Mutations in a nanobody designed against dynein light chain roadblock

The starting design is a nanobody (VHH) that the modelling cannot place reliably on its target, dynein light chain roadblock from Bilateria. None of these binders has been made or assayed, so all structures and binding effects are predictions.

Target sequence: MSDVEETLKRIQSQKNVAGVIVMDSSGRAIRSTLDDEATQQHCILLHQLCDKSKSVIRELDGSNDLTFLRLRTRKHEIMIAPDKDFLLAVIQNISAQF

Starting nanobody: EVQLVESGGGLVQPGGSLTLSCAASGFTLRSYAVAWYRQAPGKKRELVAYINKLSIAKYMDSVKGRFTISRDNAKNSVYLQMNSLRAEDTAVYYCAKKKPSAVYWDEDDFEYWGQGTLVTVSS

Computed backbone of the complex, before any changes:
């Protein structure tokens, strides 16, 4: 059993977690708990956002790196944690349905 | 023609067990999340259990430890094993497939709702 699979299962099992995606540096999904269409849509948009956000941080402070990005909307929250070669996205409900 | 068909409901005494089946026709379930909902008379439909494409399951608190959702992609089906049944489990049980672009498990995120299967836990 891969460490990625166990990690996704642990995160997905947490309260209010609707989905978990791990993608590579090019925005391709490595593993996802979401259906394929939702995964592809999120990977494209979130990868682009993360790239632009990294650019902003480096322009403001060239010795700094983005480590965490949180998007809060009326219905949900998306947490994005970039790493060297990977990007972890966790999508959560605001309301506690599970 | 795309559909999900529930079966396996019936009359059972408290403490008993039933296995519900949700069989897909007209499409392949392998890549999709499936949920079981239930609706008791005069109440809102509520999410009971959910299984995603990786077979990771979630359950409402009142059924944890008693119900088990599983999938069998070779049979194009999802199952709900219900043990230690209680009177409050009496309801019509529905299965539904998550919409391809949906992320959450609200009713509007699901489609292909079946006609339901009645589970009665006798008093």
């Amino acid at each position: 059993m891969s460490d990625v699979e166990e990690t996704l299962k642990r995160i997905q099992s947490q309260k209010n977690v609707a989905g978990v995606i791990v993608m590579d540096s090019s925005g391709r999904a490595i593993r996802s708990t979401l259906d394929d269409e939702a995964t592809q849509q999120h990977c494209i948009l979130l990868h682009q956002l993360c790239d632009k956000s990294k650019s902003v941080i480096r322009e403001l402070d060239g010795s700094n790196d983005l480590t965490f990005l949180r998007l809060r909307t009326r219905k949900h929250e998306i947490m994005i944690a970039p790493d060297k070669d990977f990007l972890l996205a966790v999508i959560q409900n605001i309301s506690a349905q599970f | 023609e795309v559909q999900l068909v529930e079966s396996g409901g019936g009359l059972v005494q408290p403490g008993g067990s039933l296995t519900l089946s949700c069989a897909a026709s007209g499409f392949t379930l392998r890549s999709y999340a499936v949920a079981w909902y239930r609706q008791a008379p005069g109440k809102k439909r509520e999410l009971v259990a959910y299984i995603n494409k990786l077979s990771i399951a979630k359950y409402m608190d009142s059924v944890k430890g008693r119900f088990t959702i599983s999938r069998d992609n070779a049979k194009n089906s999802v199952y709900l094993q219900m043990n230690s049944l209680r009177a409050e489990d009496t309801a019509v049980y529905y299965c539904a497939k998550k919409k391809p672009s949906a992320v959450y498990w609200d009713e509007d995120d699901f489609e292909y709702w079946g006609q339901g299967t009645l589970v009665t836990v006798s008093s």

Numbering is sequential along each chain, not by an antibody scheme. Each mutant derives from the working design, the best so far, and only advantageous mutations carry forward.

1. Problem: In the binder's CDR1 loop, Ser31 has no dependable contacts to assign. What is the effect of mutating serine 31 to histidine? Solution: The mutation is predicted to be tolerated, with no real change. The nanobody's placement stays uncertain, so there is no structural explanation to offer.

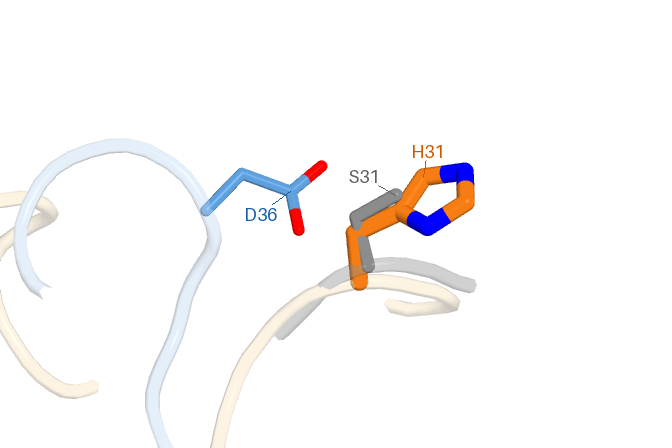
Serine 31 to histidine, with the old side chain in gray, the new one in orange and target Asp36 in blue. These views use one predicted model apiece and draw its polar contacts as dashes; only those that persist from model to model count as bonds in the text.

2. Problem: The partners of binder Ser101, in CDR3, are equally uncertain. How does serine 101 to glycine fare? Solution: It is predicted to be advantageous and enters the working design. The nanobody now has a defined placement, with the Gly101 backbone hydrogen bonding to target Asp35. Glycine may allow a turn or close approach that a side chain hinders.

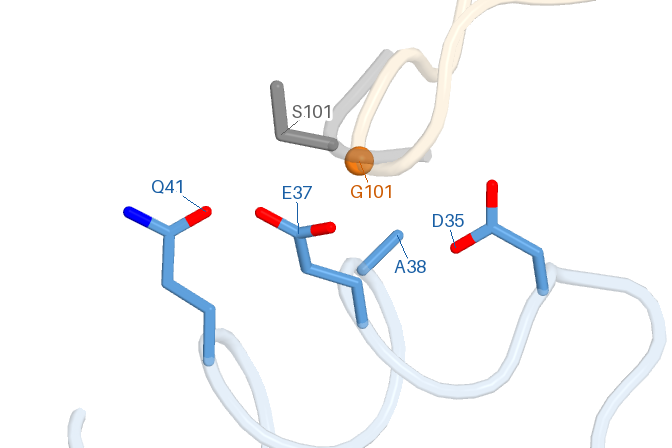
Serine 101 to glycine, with target Asp35, Glu37, Ala38 and Gln41.

3. Problem: Binder Tyr59, in CDR2, grazes target Phe98. What follows from tyrosine 59 to phenylalanine? Solution: Removing the hydroxyl is predicted to be tolerated. The ring still grazes Phe98, suggesting that the hydroxyl contributes little. Elsewhere, binder Val103 gains contact with target Ile91, without net benefit.

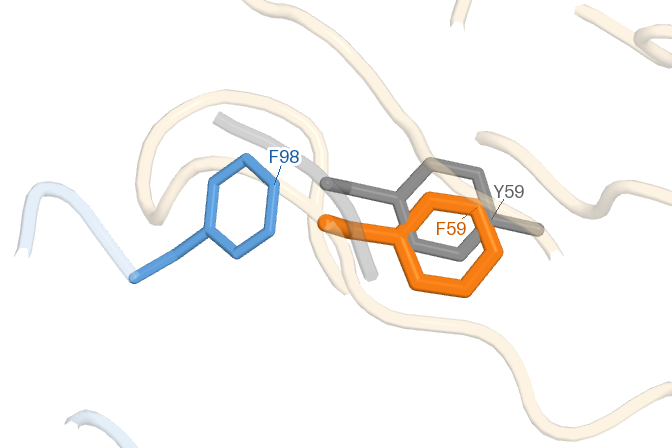
Tyrosine 59 to phenylalanine, beside target Phe98.

4. Problem: Binder Gly101 bonds to target Asp35 through its backbone. What does glycine 101 to alanine do? Solution: The added methyl is predicted to be damaging. Alanine keeps the bond and rests against target Glu37, while binder Tyr104 gains a hydrogen bond to target His76. Since contacts are gained, the cost may lie in crowding or loop strain.

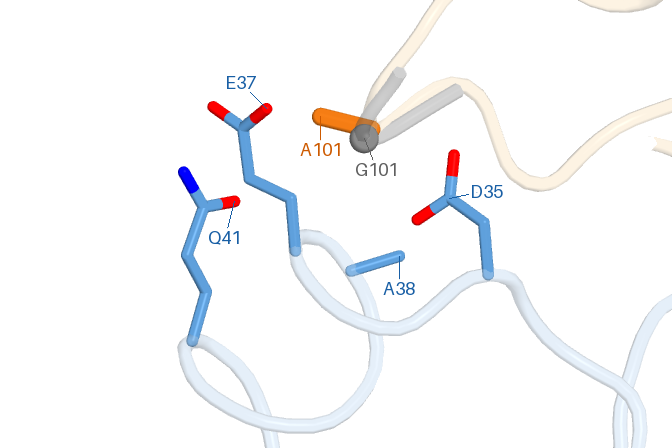
Glycine 101 to alanine, with target Asp35, Glu37, Ala38 and Gln41.

5. Problem: In CDR2, binder Leu54 lies against target Arg31 and Thr33. How does leucine 54 to tyrosine compare? Solution: The larger residue is predicted to be tolerated. It keeps the Thr33 contact and trades Arg31 for a hydrogen bond to the backbone of target Ser32. Binder Lys53 loses its packing with target Leu34, so gains and losses may cancel.

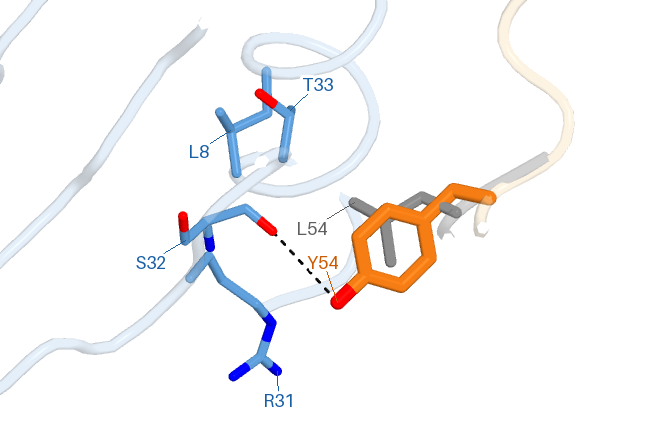
Leucine 54 to tyrosine, among target Leu8, Arg31, Ser32 and Thr33.

6. Problem: Binder Gly101 still makes its backbone bond to target Asp35. What happens with glycine 101 to aspartate? Solution: This mutation is predicted to be damaging. The bond disappears, and the new carboxylate presses against target Glu37. Repulsion between the negative charges probably adds to the cost of placing a side chain here.

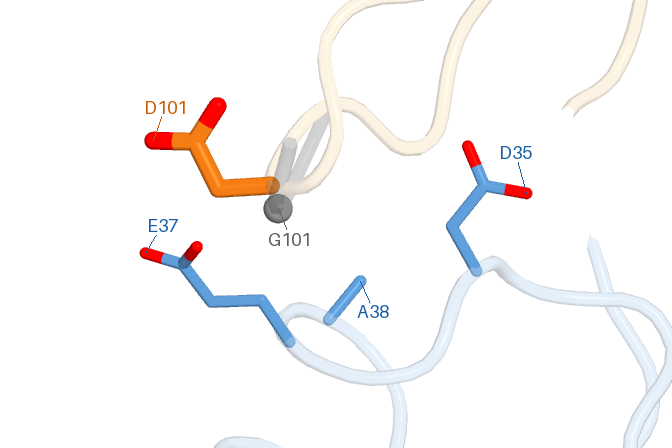
Glycine 101 to aspartate, with target Asp35, Glu37 and Ala38.

7. Problem: Binder Ile56, in CDR2, contacts Lys9 and Gln12 on a target helix. What comes of isoleucine 56 to aspartate? Solution: The exchange is predicted to be tolerated. Aspartate retains the Gln12 contact and forms a salt bridge with Lys9. Binder Asp106 also pairs with target Lys75, and binder Val103 meets target Ile91. Binder Lys58, however, loses its hydrogen bond to the target Val17 backbone, perhaps offsetting these gains.

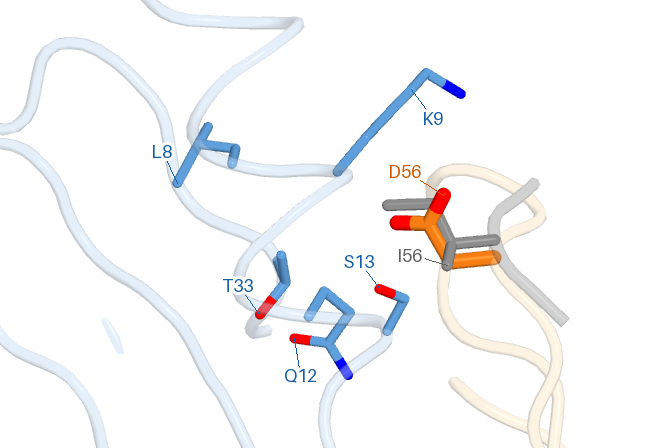
Isoleucine 56 to aspartate, near target Lys9, Gln12 and Ser13.

8. Problem: In CDR3, binder Tyr104 packs against Ala18, His76, Ile91 and Asn93 on the target's strands. What is the result of tyrosine 104 to glycine? Solution: The mutation is predicted to be advantageous and is kept. Glycine only brushes Ala18, His76 and Asn93, but binder Lys53, Pro100 and Val103 gain packing with target Thr33, Glu37 and His76, respectively. Removing the bulky ring may let the surrounding loops settle closer.

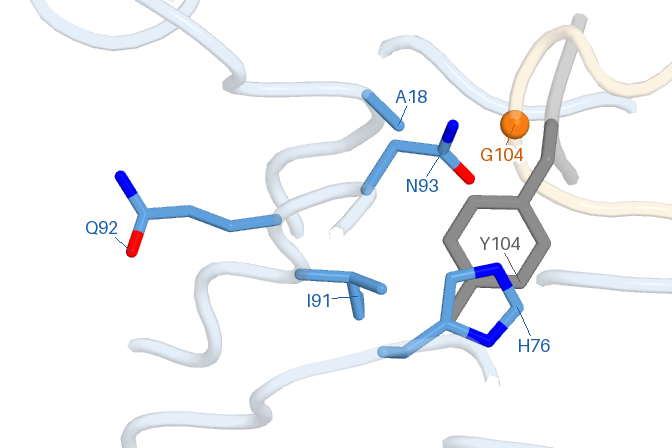
Tyrosine 104 to glycine, with target Ala18, His76, Ile91 and Asn93.

9. Problem: Binder Val103, in CDR3, nestles against target Leu34, His76 and Ile91, and its backbone hydrogen bonds to His76. How does valine 103 to serine fare? Solution: It is predicted to be severely damaging. Serine only skims these residues and their neighbours, and binder Pro100 loses its packing with target Glu37. A small polar group probably leaves this largely hydrophobic patch poorly filled.

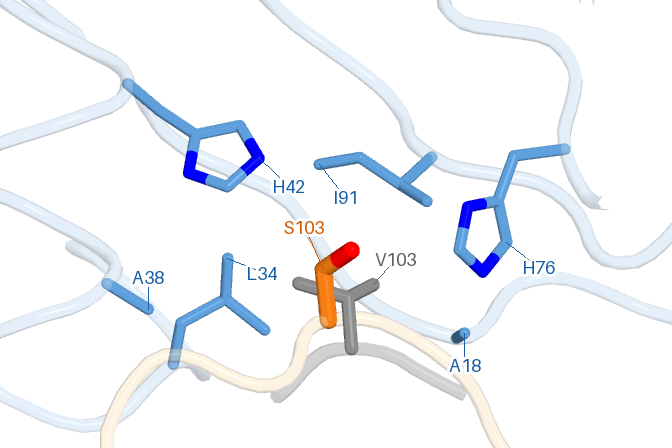
Valine 103 to serine, among target Ala18, Leu34, His42, His76 and Ile91.

10. Problem: With Gly104 now in the binder, Gly101 retains its backbone bond to target Asp35. What does glycine 101 to alanine do in this setting? Solution: Again, alanine is predicted to be damaging. It preserves the bond and touches target Glu37, but binder Lys53 loses packing with target Thr33. The preference for glycine holds in both settings, plausibly because of loop geometry.

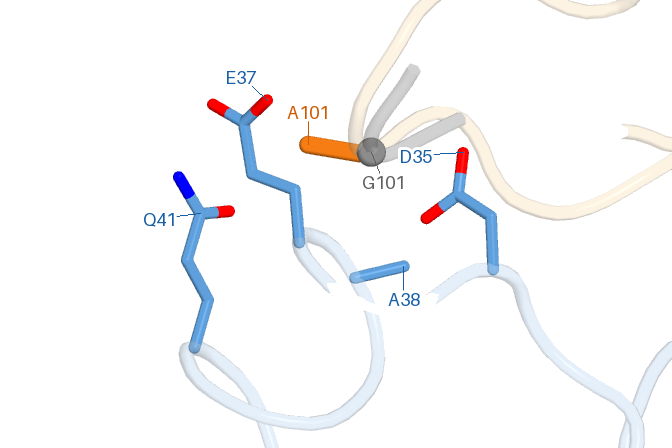
Glycine 101 to alanine, alongside target Asp35, Glu37, Ala38 and Gln41.

11. Problem: Binder Asn52, in CDR2, has only glancing contact with target Gln12 and Thr33. What follows from asparagine 52 to arginine? Solution: The effect is predicted to be strongly damaging. Arginine packs against both, hydrogen bonding to Gln12 and to the target backbone at Ala18 and Thr33. Binder Ile56 reaches Thr33, and binder Met60 reaches target Phe98. Yet binder Lys53 and Leu54 lose their packing with Thr33, as binder Tyr32 does with target Asp35. The long side chain may dislodge its neighbours.

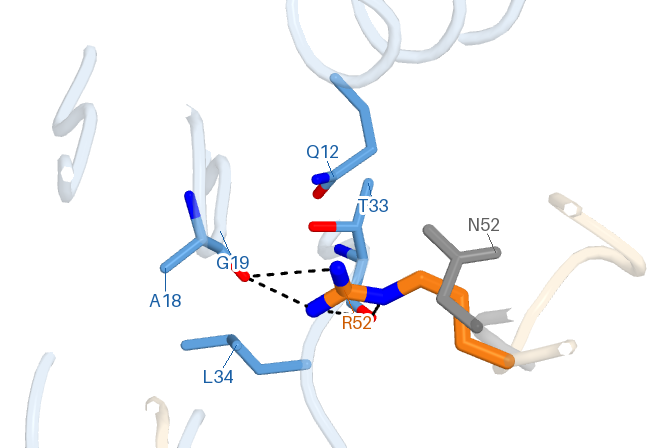
Asparagine 52 to arginine, with target Gln12, Ala18, Thr33 and Leu34.

12. Problem: In CDR3, binder Lys99 scarcely reaches target Asp35. How does lysine 99 to arginine compare? Solution: This swap is predicted to be tolerated, bringing no gain. Arginine keeps the positive charge and the same faint contact, which probably explains the unchanged result.

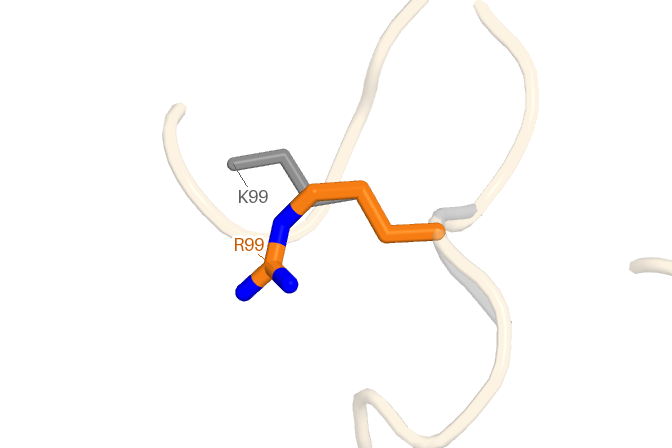
Lysine 99 to arginine, with no target residue close enough to draw.

13. Problem: Binder Ser31 now sits at the edge of the interface, grazing target Asp35. What comes of serine 31 to glycine? Solution: Glycine is predicted to be advantageous and joins the working design. It also just grazes Asp35, so the contacts do not explain the gain. An effect on the shape of CDR1 is possible.

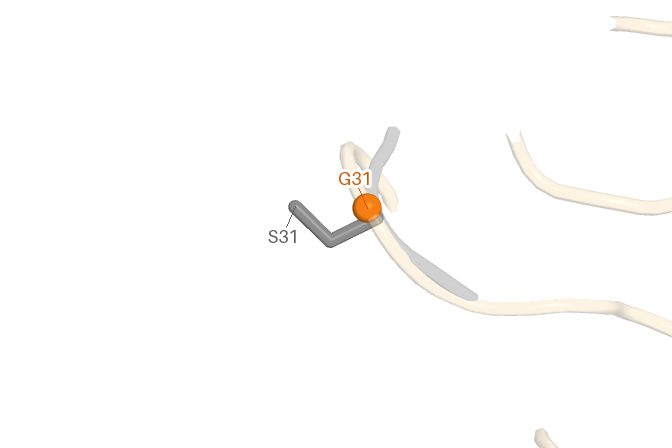
Serine 31 to glycine, with no target residue near enough to show.

14. Problem: Binder Trp105, in CDR3, spreads across target Asn16, Val17, Ala18, Asn93 and Phe98. What happens with tryptophan 105 to arginine? Solution: The replacement is predicted to be tolerated. Arginine hydrogen bonds to the backbones of Val17 and Phe98, which may compensate for the missing ring. Binder Lys58 gains contact with target Ser13, while binder Tyr50 loses its packing with Phe98.

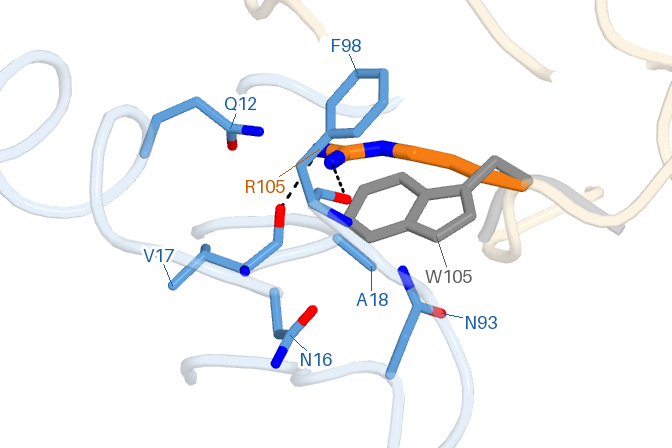
Tryptophan 105 to arginine, with target Asn16, Val17, Ala18, Asn93 and Phe98.

15. Problem: In the working design's CDR2, Tyr50 leans on target Phe98. What is the effect of tyrosine 50 to leucine? Solution: The mutation is predicted to be advantageous and carries forward. Leucine makes no persistent target contact, so direct interactions cannot account for this. A smaller residue might leave more room for nearby side chains.

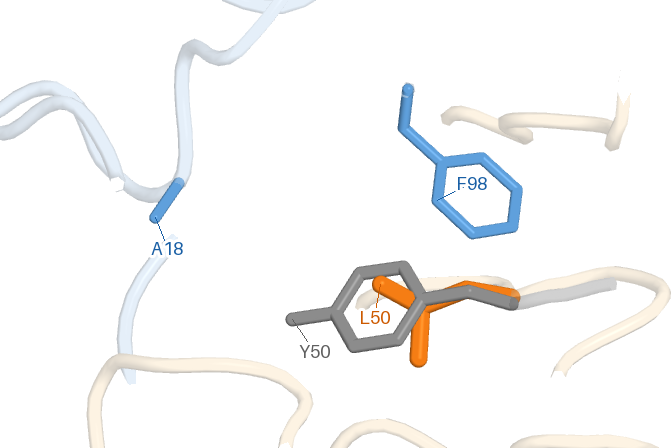
Tyrosine 50 to leucine, with target Ala18 and Phe98.

16. Problem: Binder Val103 sits against target Leu34, His76 and Ile91. How does valine 103 to isoleucine fare? Solution: The extra carbon is predicted to be tolerated. Isoleucine keeps Leu34 and His76, exchanging Ile91 for target His42. Taken with the serine mutant, this suggests that hydrophobic filling matters more than the exact partners.

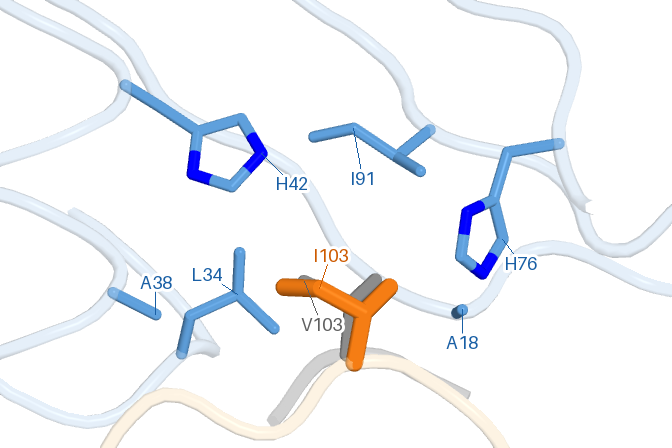
Valine 103 to isoleucine, among target Leu34, His42, His76 and Ile91.

17. Problem: Binder Trp105 now covers target Asn16, Val17, Ala18, Asn93, Ala96 and Phe98. What does tryptophan 105 to leucine do? Solution: Here leucine is predicted to be damaging. It packs only against Ala18 and Asn93, its backbone bonding to the latter. Binder Tyr32 loses its hold on target Glu37, and binder Lys58 its bond to Val17, although binder Asn52, Leu54 and Met60 gain contacts. Leucine probably lacks the reach that tryptophan and arginine share.

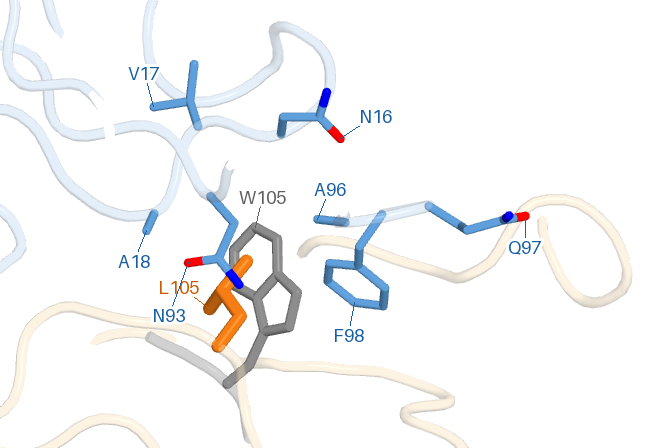
Tryptophan 105 to leucine, with target Asn16, Val17, Ala18, Asn93, Ala96 and Phe98.

18. Problem: Binder Gly31 lightly brushes target Asp35. With Leu50 now in the binder, what follows from glycine 31 to serine? Solution: Restoring serine is predicted to be damaging. Its own contact remains faint, but neighbouring binder Tyr32 loses packing with target Glu37. Glycine may therefore help CDR1 position that ring.

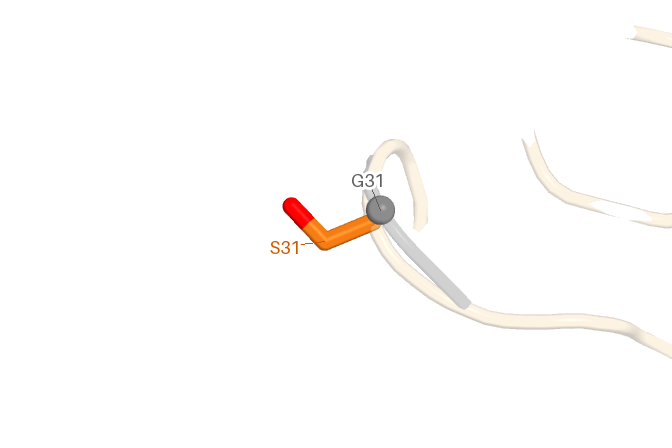
Glycine 31 to serine, with no target residue within drawing range.

The best design overall is mutant 15, which combines serine 31 to glycine, tyrosine 50 to leucine, serine 101 to glycine and tyrosine 104 to glycine. It is predicted to be far better than the start, and its interface is modelled with confidence.

Final nanobody: EVQLVESGGGLVQPGGSLTLSCAASGFTLRGYAVAWYRQAPGKKRELVALINKLSIAKYMDSVKGRFTISRDNAKNSVYLQMNSLRAEDTAVYYCAKKKPGAVGWDEDDFEYWGQGTLVTVSS

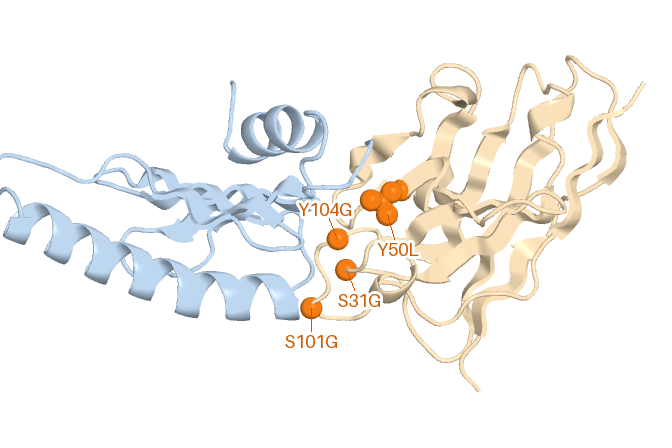
The final complex, with the target pale blue, the binder pale orange and the side chains that differ from the start as orange spheres.

Against this target, the predictions favor two CDR3 anchors. Binder position 103 suits valine or isoleucine against target Leu34 and His76. Position 105 suits a large side chain spanning target Val17 to Phe98, either tryptophan for packing or arginine for backbone hydrogen bonds.

Other modelled contacts surround these anchors, though the following residues are never mutated directly. Binder Tyr32 and Pro100 meet target Glu37, binder Lys53 forms a salt bridge with target Asp36, and the binder's framework Leu47 rests on target Phe98. Binder Lys58 bonds to the target backbone at Gln12, Gln14 and Val17. Among the mutated positions, binder Leu54 and Ile56 add packing but accept tyrosine and aspartate, respectively.

The predictions also favor less bulk beside the anchors: glycine at binder positions 31, 101 and 104, and leucine over tyrosine at 50. They disfavor serine at 103, leucine at 105, arginine at 52 and every side chain tried at 101, even where the new residue adds contacts of its own.